# Shaping a nanobody against an ABM domain-containing protein

The target is an ABM domain-containing protein from Enterobacterales: MITVIAEIKVRSGHLDEIVKRFQALQAEVLAEEGCYQYAPLTDTLPAIEPQTLAPDTIFMLERWGSHAHLDAHLKTAHMVRHHKETQDQVESVTLRILTDRSAISTQK

The starting binder is a nanobody: QVQLVESGGGMVQPGGSLRLSCAASGFTRYPYSMAWVRRAPGKGPEWVSTISFTGATKYYADSVKGRFTISRDNAKNTLYLQMNSLKPEDTALYYCARGFAYVDGISWEGLEYWGQGTQVTVSS

Predicted structure:
């Protein structure tokens, strides 16, 4: 089980379009083998201290059964098409691939 | 800008070993697989090996299975090819390559970013 946080910085004016694209993909991705979570997130507004804002940024919160499941996800036709169609609106992608170190399980 | 720089080529006798390296730099937009492709004198590109983004899945051409090992170090953004039991037919210019995103592991088609190549020559 791995957690992925993908920070996707989009070109100004394109945030809502890219969010809608992720919303449209969501059912297909959740149906993939080894997908336990696939959620597009944006900053909660209004901001509060000490909140750090990331304007024009989508945080994908993902859970995959393994590295192999994540690799298979990236090979899917719907992800390849998504990447091709959004490449001119996406400025950068930063990935964090994380292991849950919780002492108490919160997953049901 | 993505930039790929190969190194580690050279001249070696049949049965010898070489380790190729590829330093990748530049901004990455999407997770990507990486591949080695070779071009022998007077021939077109031949796909050699592919490694998945996480490194969990590796693919090899039949001609190199059991002799070559692909690996990657994502912390150093470096791709490797360990070549053992080299044969004269392995003589080629070896390229490190990647797609703009994920590419299937068995073809050189769709690879958009290429290095300059590193020469491997296997002769007695």
């Amino acid at each position: 089980m791995i957690t992925v946080i993908a920070e996707i910085k989009v070109r100004s004016g394109h945030l809502d379009e890219i969010v809608k694209r992720f919303q449209a993909l969501q059912a297909e991705v959740l149906a993939e083998e080894g997908c336990y979570q696939y959620a597009p997130l944006t900053d909660t507004l209004p901001a509060i201290e000490p909140q750090t804002l990331a304007p024009d940024t989508i945080f994908m919160l993902e859970r995959w059964g393994s590295h192999a499941h994540l690799d298979a996800h990236l090979k899917t036709a719907h992800m390849v098409r998504h990447h091709k169609e959004t490449q001119d609106q996406v400025e950068s992608v930063t990935l964090r691939i994380l292991t849950d170190r919780s002492a108490i399980s919160t997953q049901k | 800008q993505v930039q790929l720089v190969e190194s580690g080529g050279g001249m070696v006798q049949p049965g010898g070993s070489l380790r190729l390296s590829c330093a990748a730099s530049g901004f990455t937009r999407y997770p990507y697989s990486m591949a080695w492709v070779r071009r022998a004198p007077g021939k077109g590109p031949e796909w050699v090996s592919t490694i998945s983004f996480t490194g969990a899945t590796k693919y090899y051409a039949d001609s190199v299975k059991g002799r070559f090992t692909i690996s990657r170090d994502n912390a150093k953004n470096t791709l490797y090819l360990q070549m053992n039991s080299l044969k004269p037919e392995d003589t080629a210019l070896y390229y490190c390559a990647r797609g703009f995103a994920y590419v299937d592991g068995i073809s050189w088609e769709g690879l958009e970013y290429w290095g300059q190549g590193t020469q491997v020559t296997v002769s007695s």

The site combines a helical surface, including target residues H67, L70, D71, L74, K75, M79 and H83, with the loop residue V90 and a strand running from E91 to L95. It thus offers nonpolar side chains, charges of both signs and backbone hydrogen-bonding groups.

All structures and binding effects here are computed rather than measured, and they may be mistaken. Each variant is compared with the reference, the best design up to that point. Numbering is sequential along each chain and follows no antibody scheme.

## 1. S33D

S33D, when placed in the starting design, shifts predicted binding strongly in its favor. The starting nanobody has no reliable placement on the target, whereas this variant docks with D33, in CDR1, forming a salt bridge to target K75. Serine cannot supply that complementary charge, which plausibly anchors the loop. This variant becomes the reference.

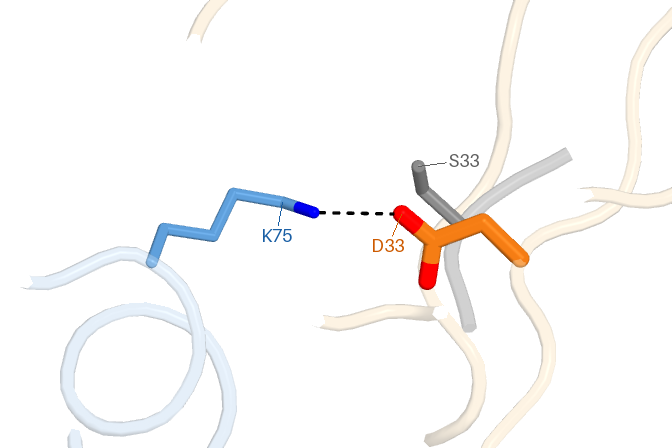
S33D beside target K75, with the old side chain in gray, the new one in orange and the target residue in blue. In every panel, a dashed line is a polar contact in that particular model; the text goes by what most predictions agree on, which may be fewer bonds.

## 2. G105P

With G105P included, the binder is expected to underperform the reference by a wide margin. Neither residue at this CDR3 position touches the target consistently, but other contacts change. Binder Y30 picks up target T86 and Q87, binder Y102 trades target L74 for K75, and binder A101 loses its backbone hydrogen bond to K75. Proline's restricted backbone may bend the loop unfavorably in this sequence. The reference stands.

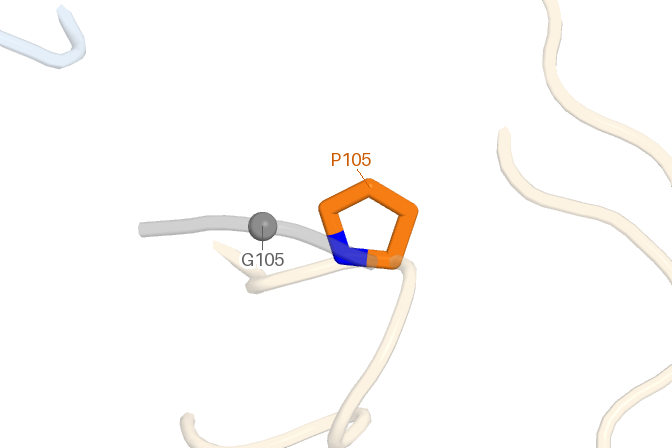
G105P, with the earlier binder superimposed on the variant's pose.

## 3. Y102H

In the Y102H variant, the modelled association is far weaker than in the reference. The CDR3 tyrosine rests against target L74, M79 and H83; with histidine, no dependable binding mode emerges. A smaller, more polar ring probably covers this largely nonpolar patch poorly. Y102 is retained.

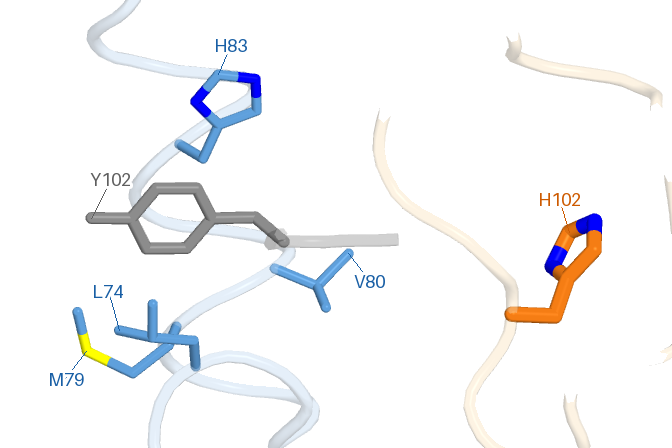
Y102H overlaid on the reference pose, near target L74, M79, V80 and H83.

## 4. F100M, G105P and G110D

Calculations indicate that F100M, G105P and G110D together favor complex formation. All three lie in CDR3. M100 keeps the contact that phenylalanine makes with target H83, P105 now lies against target K75, and D110, like the glycine before it, has no lasting partner.

Since G105P alone is strongly unfavorable, its effect evidently depends on one or both companions, though no single mutation can take the credit. All three enter the reference.

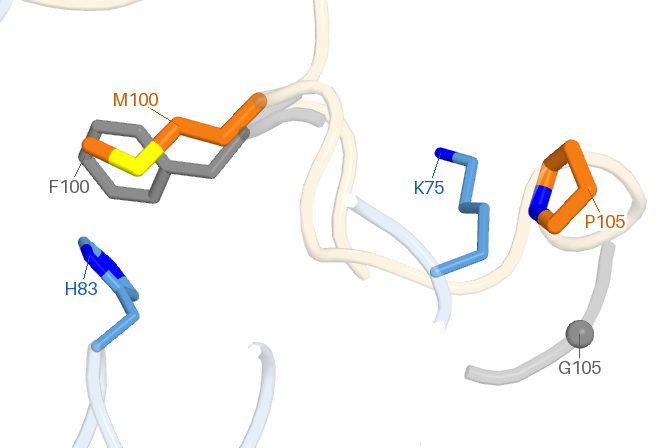
F100M and G105P with target K75 and H83.

## 5. T54Y

T54Y seems to diminish predicted affinity sharply. In CDR2, T54 sits against target H67 and D71 and hydrogen-bonds to the latter. Tyrosine additionally reaches target L70, L74 and I97, but bonds to D71 through the backbone instead. Meanwhile, binder R29 and Y30 lose their hydrogen bonds to target V93 and V90. Accommodating the large ring may pull CDR1 out of register, so T54 stays.

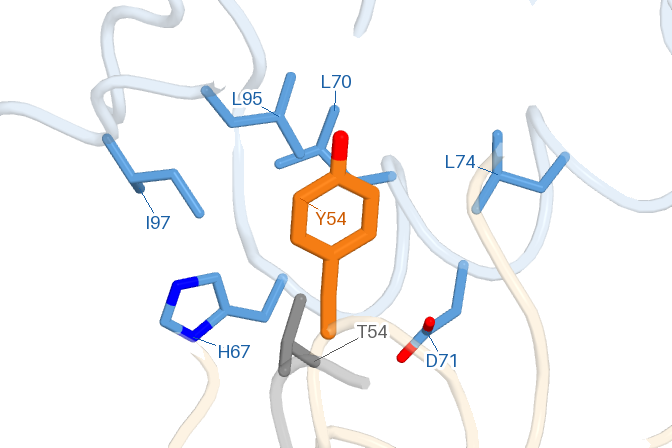
T54Y among target H67, L70, D71, L74, L95 and I97.

## 6. D33W, A56F and Y102L

The mutant carrying D33W, A56F and Y102L looks like a long step backward in predicted binding. W33 touches target K75 but cannot form the salt bridge, and L102 gives up the tyrosine's patch and only grazes K75. F56, in CDR2, keeps alanine's contact with target H67. The binder shifts, losing its CDR1 hydrogen bonds to target V90 and V93. The lost charge and the lost aromatic packing are both plausible causes, and none of the mutations is kept.

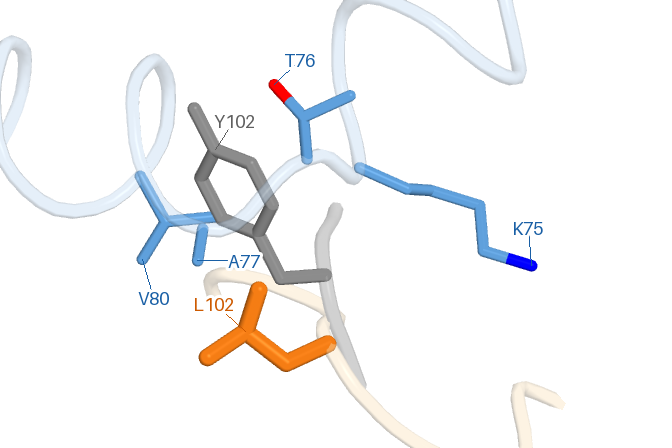
Y102L near target K75, T76, A77 and V80, with the earlier binder superimposed on the variant's pose.

## 7. W108Y

W108Y, when introduced into the reference, leaves predicted binding about where it was. Neither aromatic residue at this CDR3 position engages the target steadily, consistent with a minor role at the interface. The reference keeps W108.

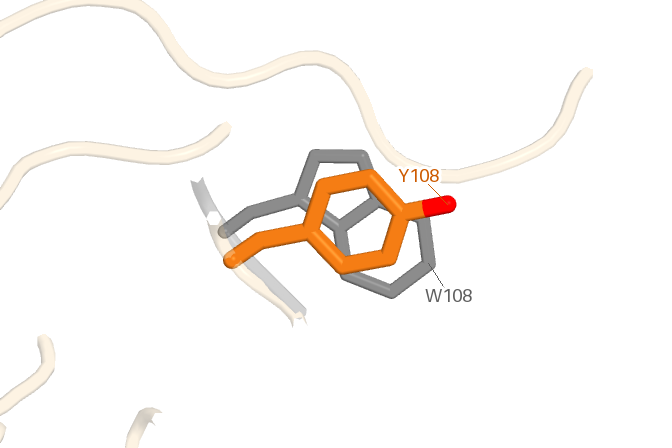
W108Y, with no target residue near enough to be drawn.

## 8. R29V, T57E and A101Q

With R29V, T57E and A101Q included, the binder is predicted to fall far short of the reference, and it finds no convincing placement. In the reference, R29 pairs its backbone with that of target V93, T57 hydrogen-bonds to target D71, and A101 fits against target L74 while its backbone bonds to K75. Glutamate may repel D71 and glutamine may crowd L74, but the three effects cannot be separated. The set is discarded.

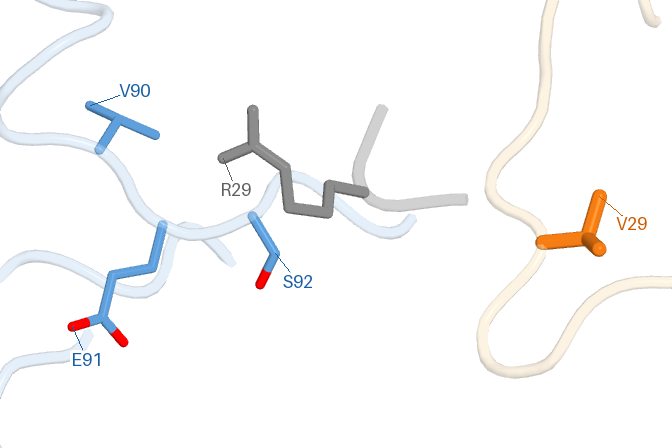
R29V overlaid on the reference pose, beside target V90, E91 and S92.

## 9. T54K

In the T54K variant, computed binding is much weaker than in the reference. Lysine might seem a natural partner for target D71, yet the threonine's contacts with H67 and D71 give way to no well-defined complex. Together with T54Y, this suggests that the position needs a compact side chain more than a complementary charge. T54 remains.

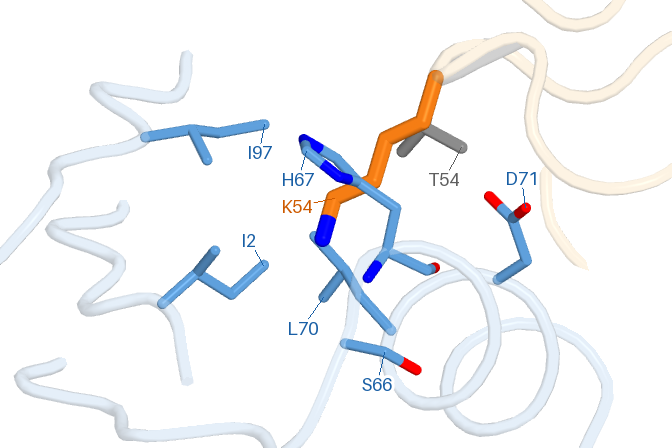
T54K overlaid on the reference pose, near target H67, L70, D71 and I97.

## 10. R29K, Y30F and D33V

Calculations indicate that R29K, Y30F and D33V, all in CDR1, strongly disfavor complex formation. K29 preserves the backbone pairing with target V93 and adds hydrogen bonds to the target backbone at Q87 and V90. F30 still covers target H83, V90 and V93 but loses tyrosine's hydrogen bond to V90, while V33 abandons the salt bridge to target K75. Binder T57 also loses a hydrogen bond to target D71. The new bonds apparently do not repay these losses, and the reference is unchanged.

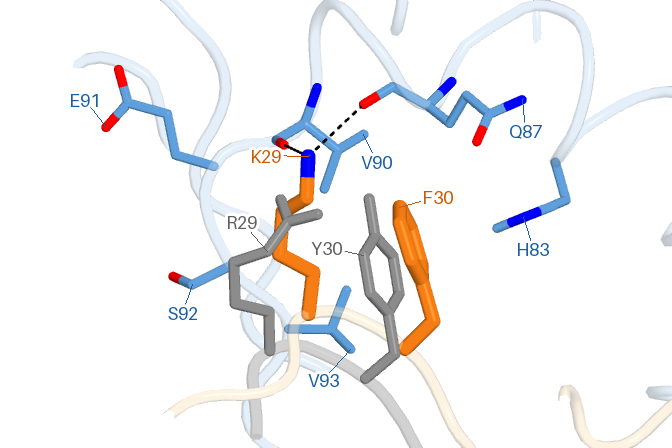
Y30F and R29K with target H83, Q87 and V90 through V93.

## 11. R29H, Y30M and P105F

Combining R29H, Y30M and P105F appears to reduce modelled affinity greatly. H29 maintains the contacts with target S92 and V93, and F105 still meets target K75. M30, however, keeps only V93 of the tyrosine's three partners, and binder P31 loses its own contact with that residue. Thinner CDR1 packing is a likely contributor, though removing the CDR3 proline could also matter. None is carried forward.

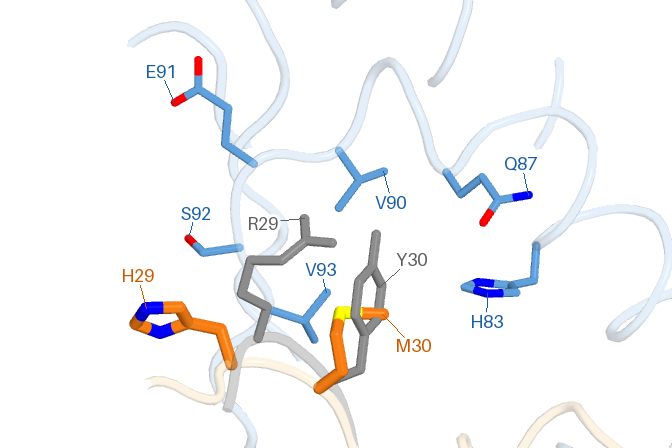
Y30M and R29H with target H83, Q87 and V90 through V93.

## 12. Y30S

The Y30S mutant looks like a step backward in the predictions. Serine holds none of the tyrosine's contacts with target H83, V90 and V93. Binder R29 and P31 also lose their links to V93, and binder M100 leaves H83. A hydroxyl alone seems insufficient without the ring that provides reach and packing. Y30 stays.

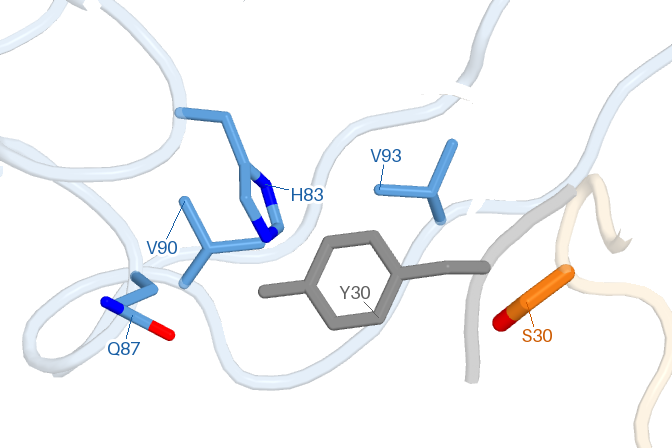
Y30S with target H83, Q87, V90 and V93.

## 13. F27W, F53Y and A56T

F27W, F53Y and A56T, when placed in the reference, shift predicted binding very unfavorably. W27 brushes target E91 and S92, where phenylalanine has no stable contact. Y53 retains target L70, L74 and L95, and T56 retains target H67, although binder P31 loses L74. These modest changes do not explain so large an effect; placing a hydroxyl among three leucines is one possible cost. The reference stands.

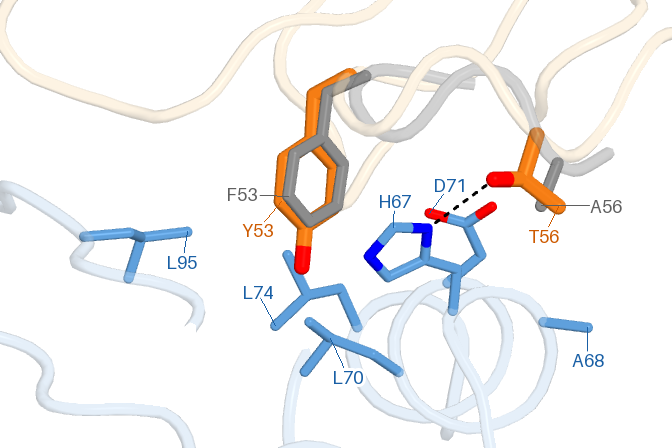
F53Y and A56T with target H67, A68, L70, D71, L74 and L95.

## 14. F53K, A56R and V103T

With F53K, A56R and V103T included, the binder is expected to trail the reference badly. It docks differently, with K53 bonding to the target backbone at L30 and C35 and R56 skimming target E33 instead of H67. T103 lacks valine's backbone hydrogen bond to target K75. A charged lysine is probably a poor substitute for phenylalanine among the target's leucines, although it is not tested alone. All three are dropped.

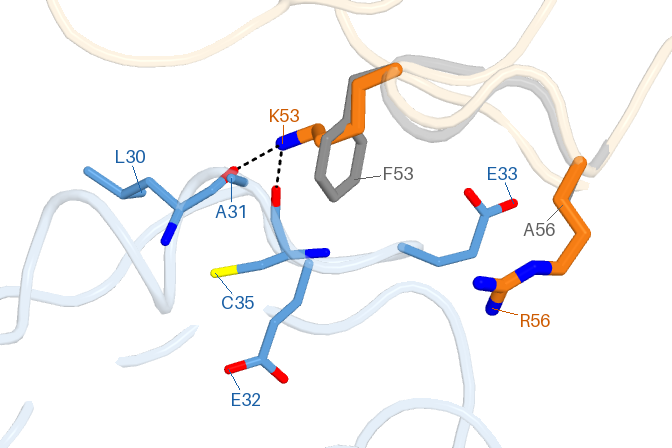
F53K and A56R near target L30, A31, E32, E33 and C35, with the earlier binder superimposed on the variant's pose.

## 15. T54K, A101V and V103Q

In the variant with T54K, A101V and V103Q, predicted binding is far weaker, and no reliable complex forms. In the reference, A101 and V103 both make backbone hydrogen bonds to target K75. Because T54K alone has a similar outcome, the result shows only that the two CDR3 mutations fail to rescue it. The reference is kept.

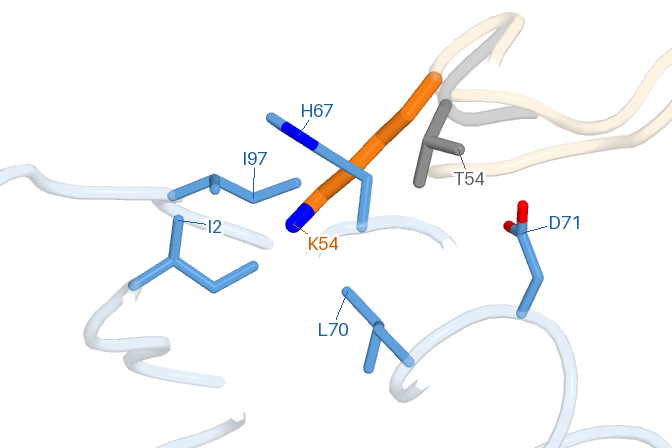
T54K overlaid on the reference pose, with target I2, H67, L70, D71 and I97.

## 16. I106K

Calculations indicate that I106K favors complex formation. Neither side chain makes a persistent contact with the target, so contacts do not explain the gain. Lysine may simply suit this part of CDR3 better if it faces solvent. The mutation joins the reference.

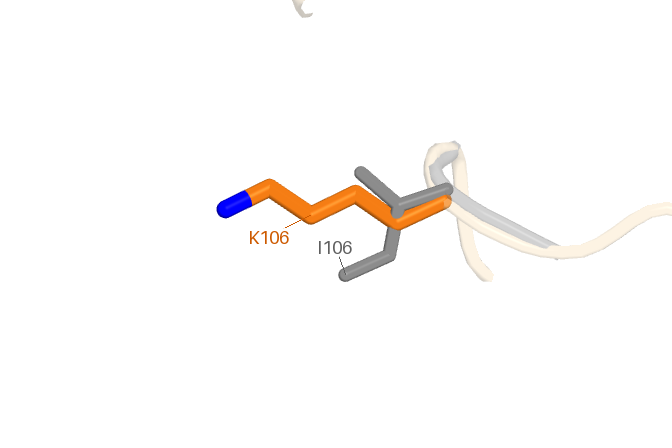
I106K, with no target residue near enough to be drawn.

## 17. Y102W

Y102W seems to leave predicted affinity intact. Tryptophan keeps target H83 but not L74 or M79, while binder Y30 exchanges its packing against target H83 and V90 for a hydrogen bond to the backbone of E91. Set beside the histidine and leucine variants, this suggests that a large aromatic ring matters more than its exact contacts. With no clear gain, Y102 remains.

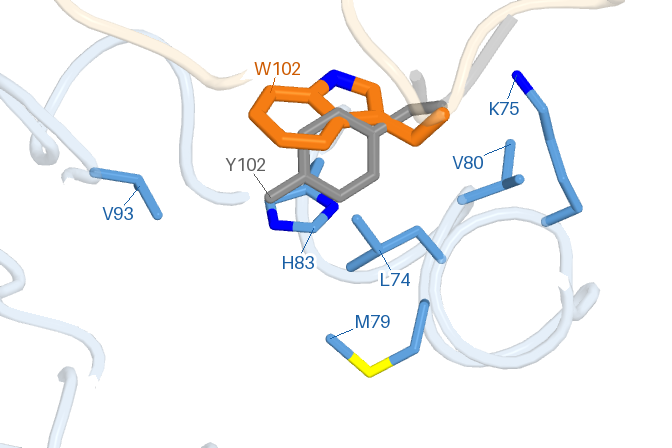
Y102W with target L74, K75, M79, V80, H83 and V93.

## 18. Y30G

The Y30G mutant looks like a setback for modelled binding. Glycine gives up the tyrosine's packing and hydrogen bond and scarcely reaches target V93. As with serine, binder R29 and P31 lose their links to V93, and here binder F27 also leaves target T94. The tyrosine appears to brace CDR1 against the strand, and it is retained.

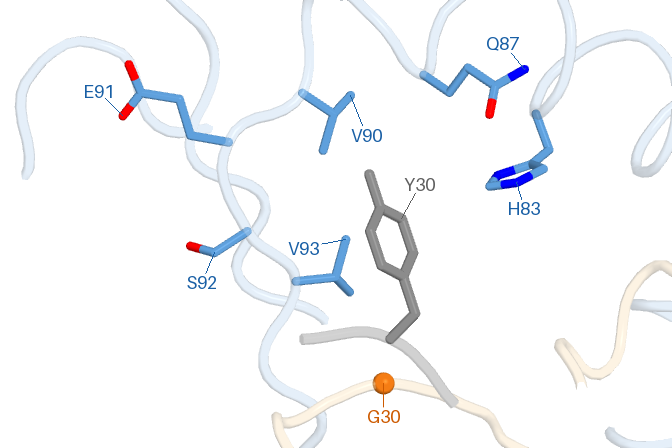
Y30G with target H83, Q87 and V90 through V93.

## The resulting design

The best design overall is variant 16, which carries S33D, F100M, G105P, I106K and G110D: QVQLVESGGGMVQPGGSLRLSCAASGFTRYPYDMAWVRRAPGKGPEWVSTISFTGATKYYADSVKGRFTISRDNAKNTLYLQMNSLKPEDTALYYCARGMAYVDPKSWEDLEYWGQGTQVTVSS

Its interface is modelled with confidence, and its predicted binding is far better than that of the starting nanobody.

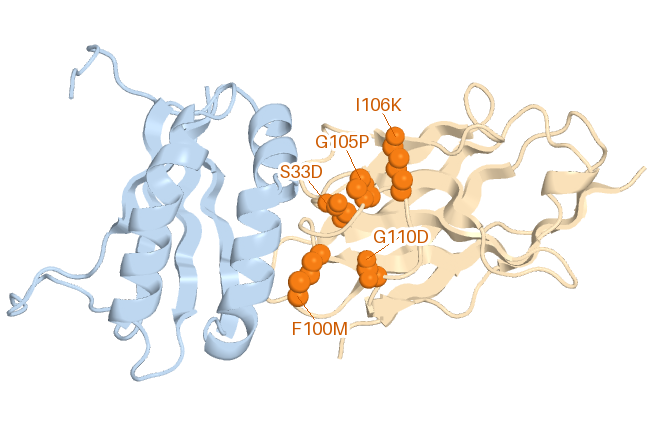
The whole final complex, with the target in pale blue, the binder in pale orange and the side chains that differ from the start as orange spheres.

## What the target wants from a binder

The predictions favor a nonpolar center flanked by polar anchors. Binder P31 and F53 cover the target's leucines around L74, while tyrosine or tryptophan at binder position 102 meets target H83. Target K75 is best served by an aspartate at binder position 33 and by the backbones of A101 and V103. Target D71 pairs with small hydroxyl-bearing residues, namely binder S52, T54 and T57. Along the target strand, the favored arrangement is backbone pairing from binder position 29, supported by a tyrosine at 30.

The predictions argue against long or bulky side chains at binder position 54, very small ones at 30 and histidine at 102. Less directly, they discourage removing the charge at 33 or adding polarity at 53. In CDR3, lysine is preferred to isoleucine at 106 despite having no steady contact, and proline at 105 is favored only in the company of M100 and D110.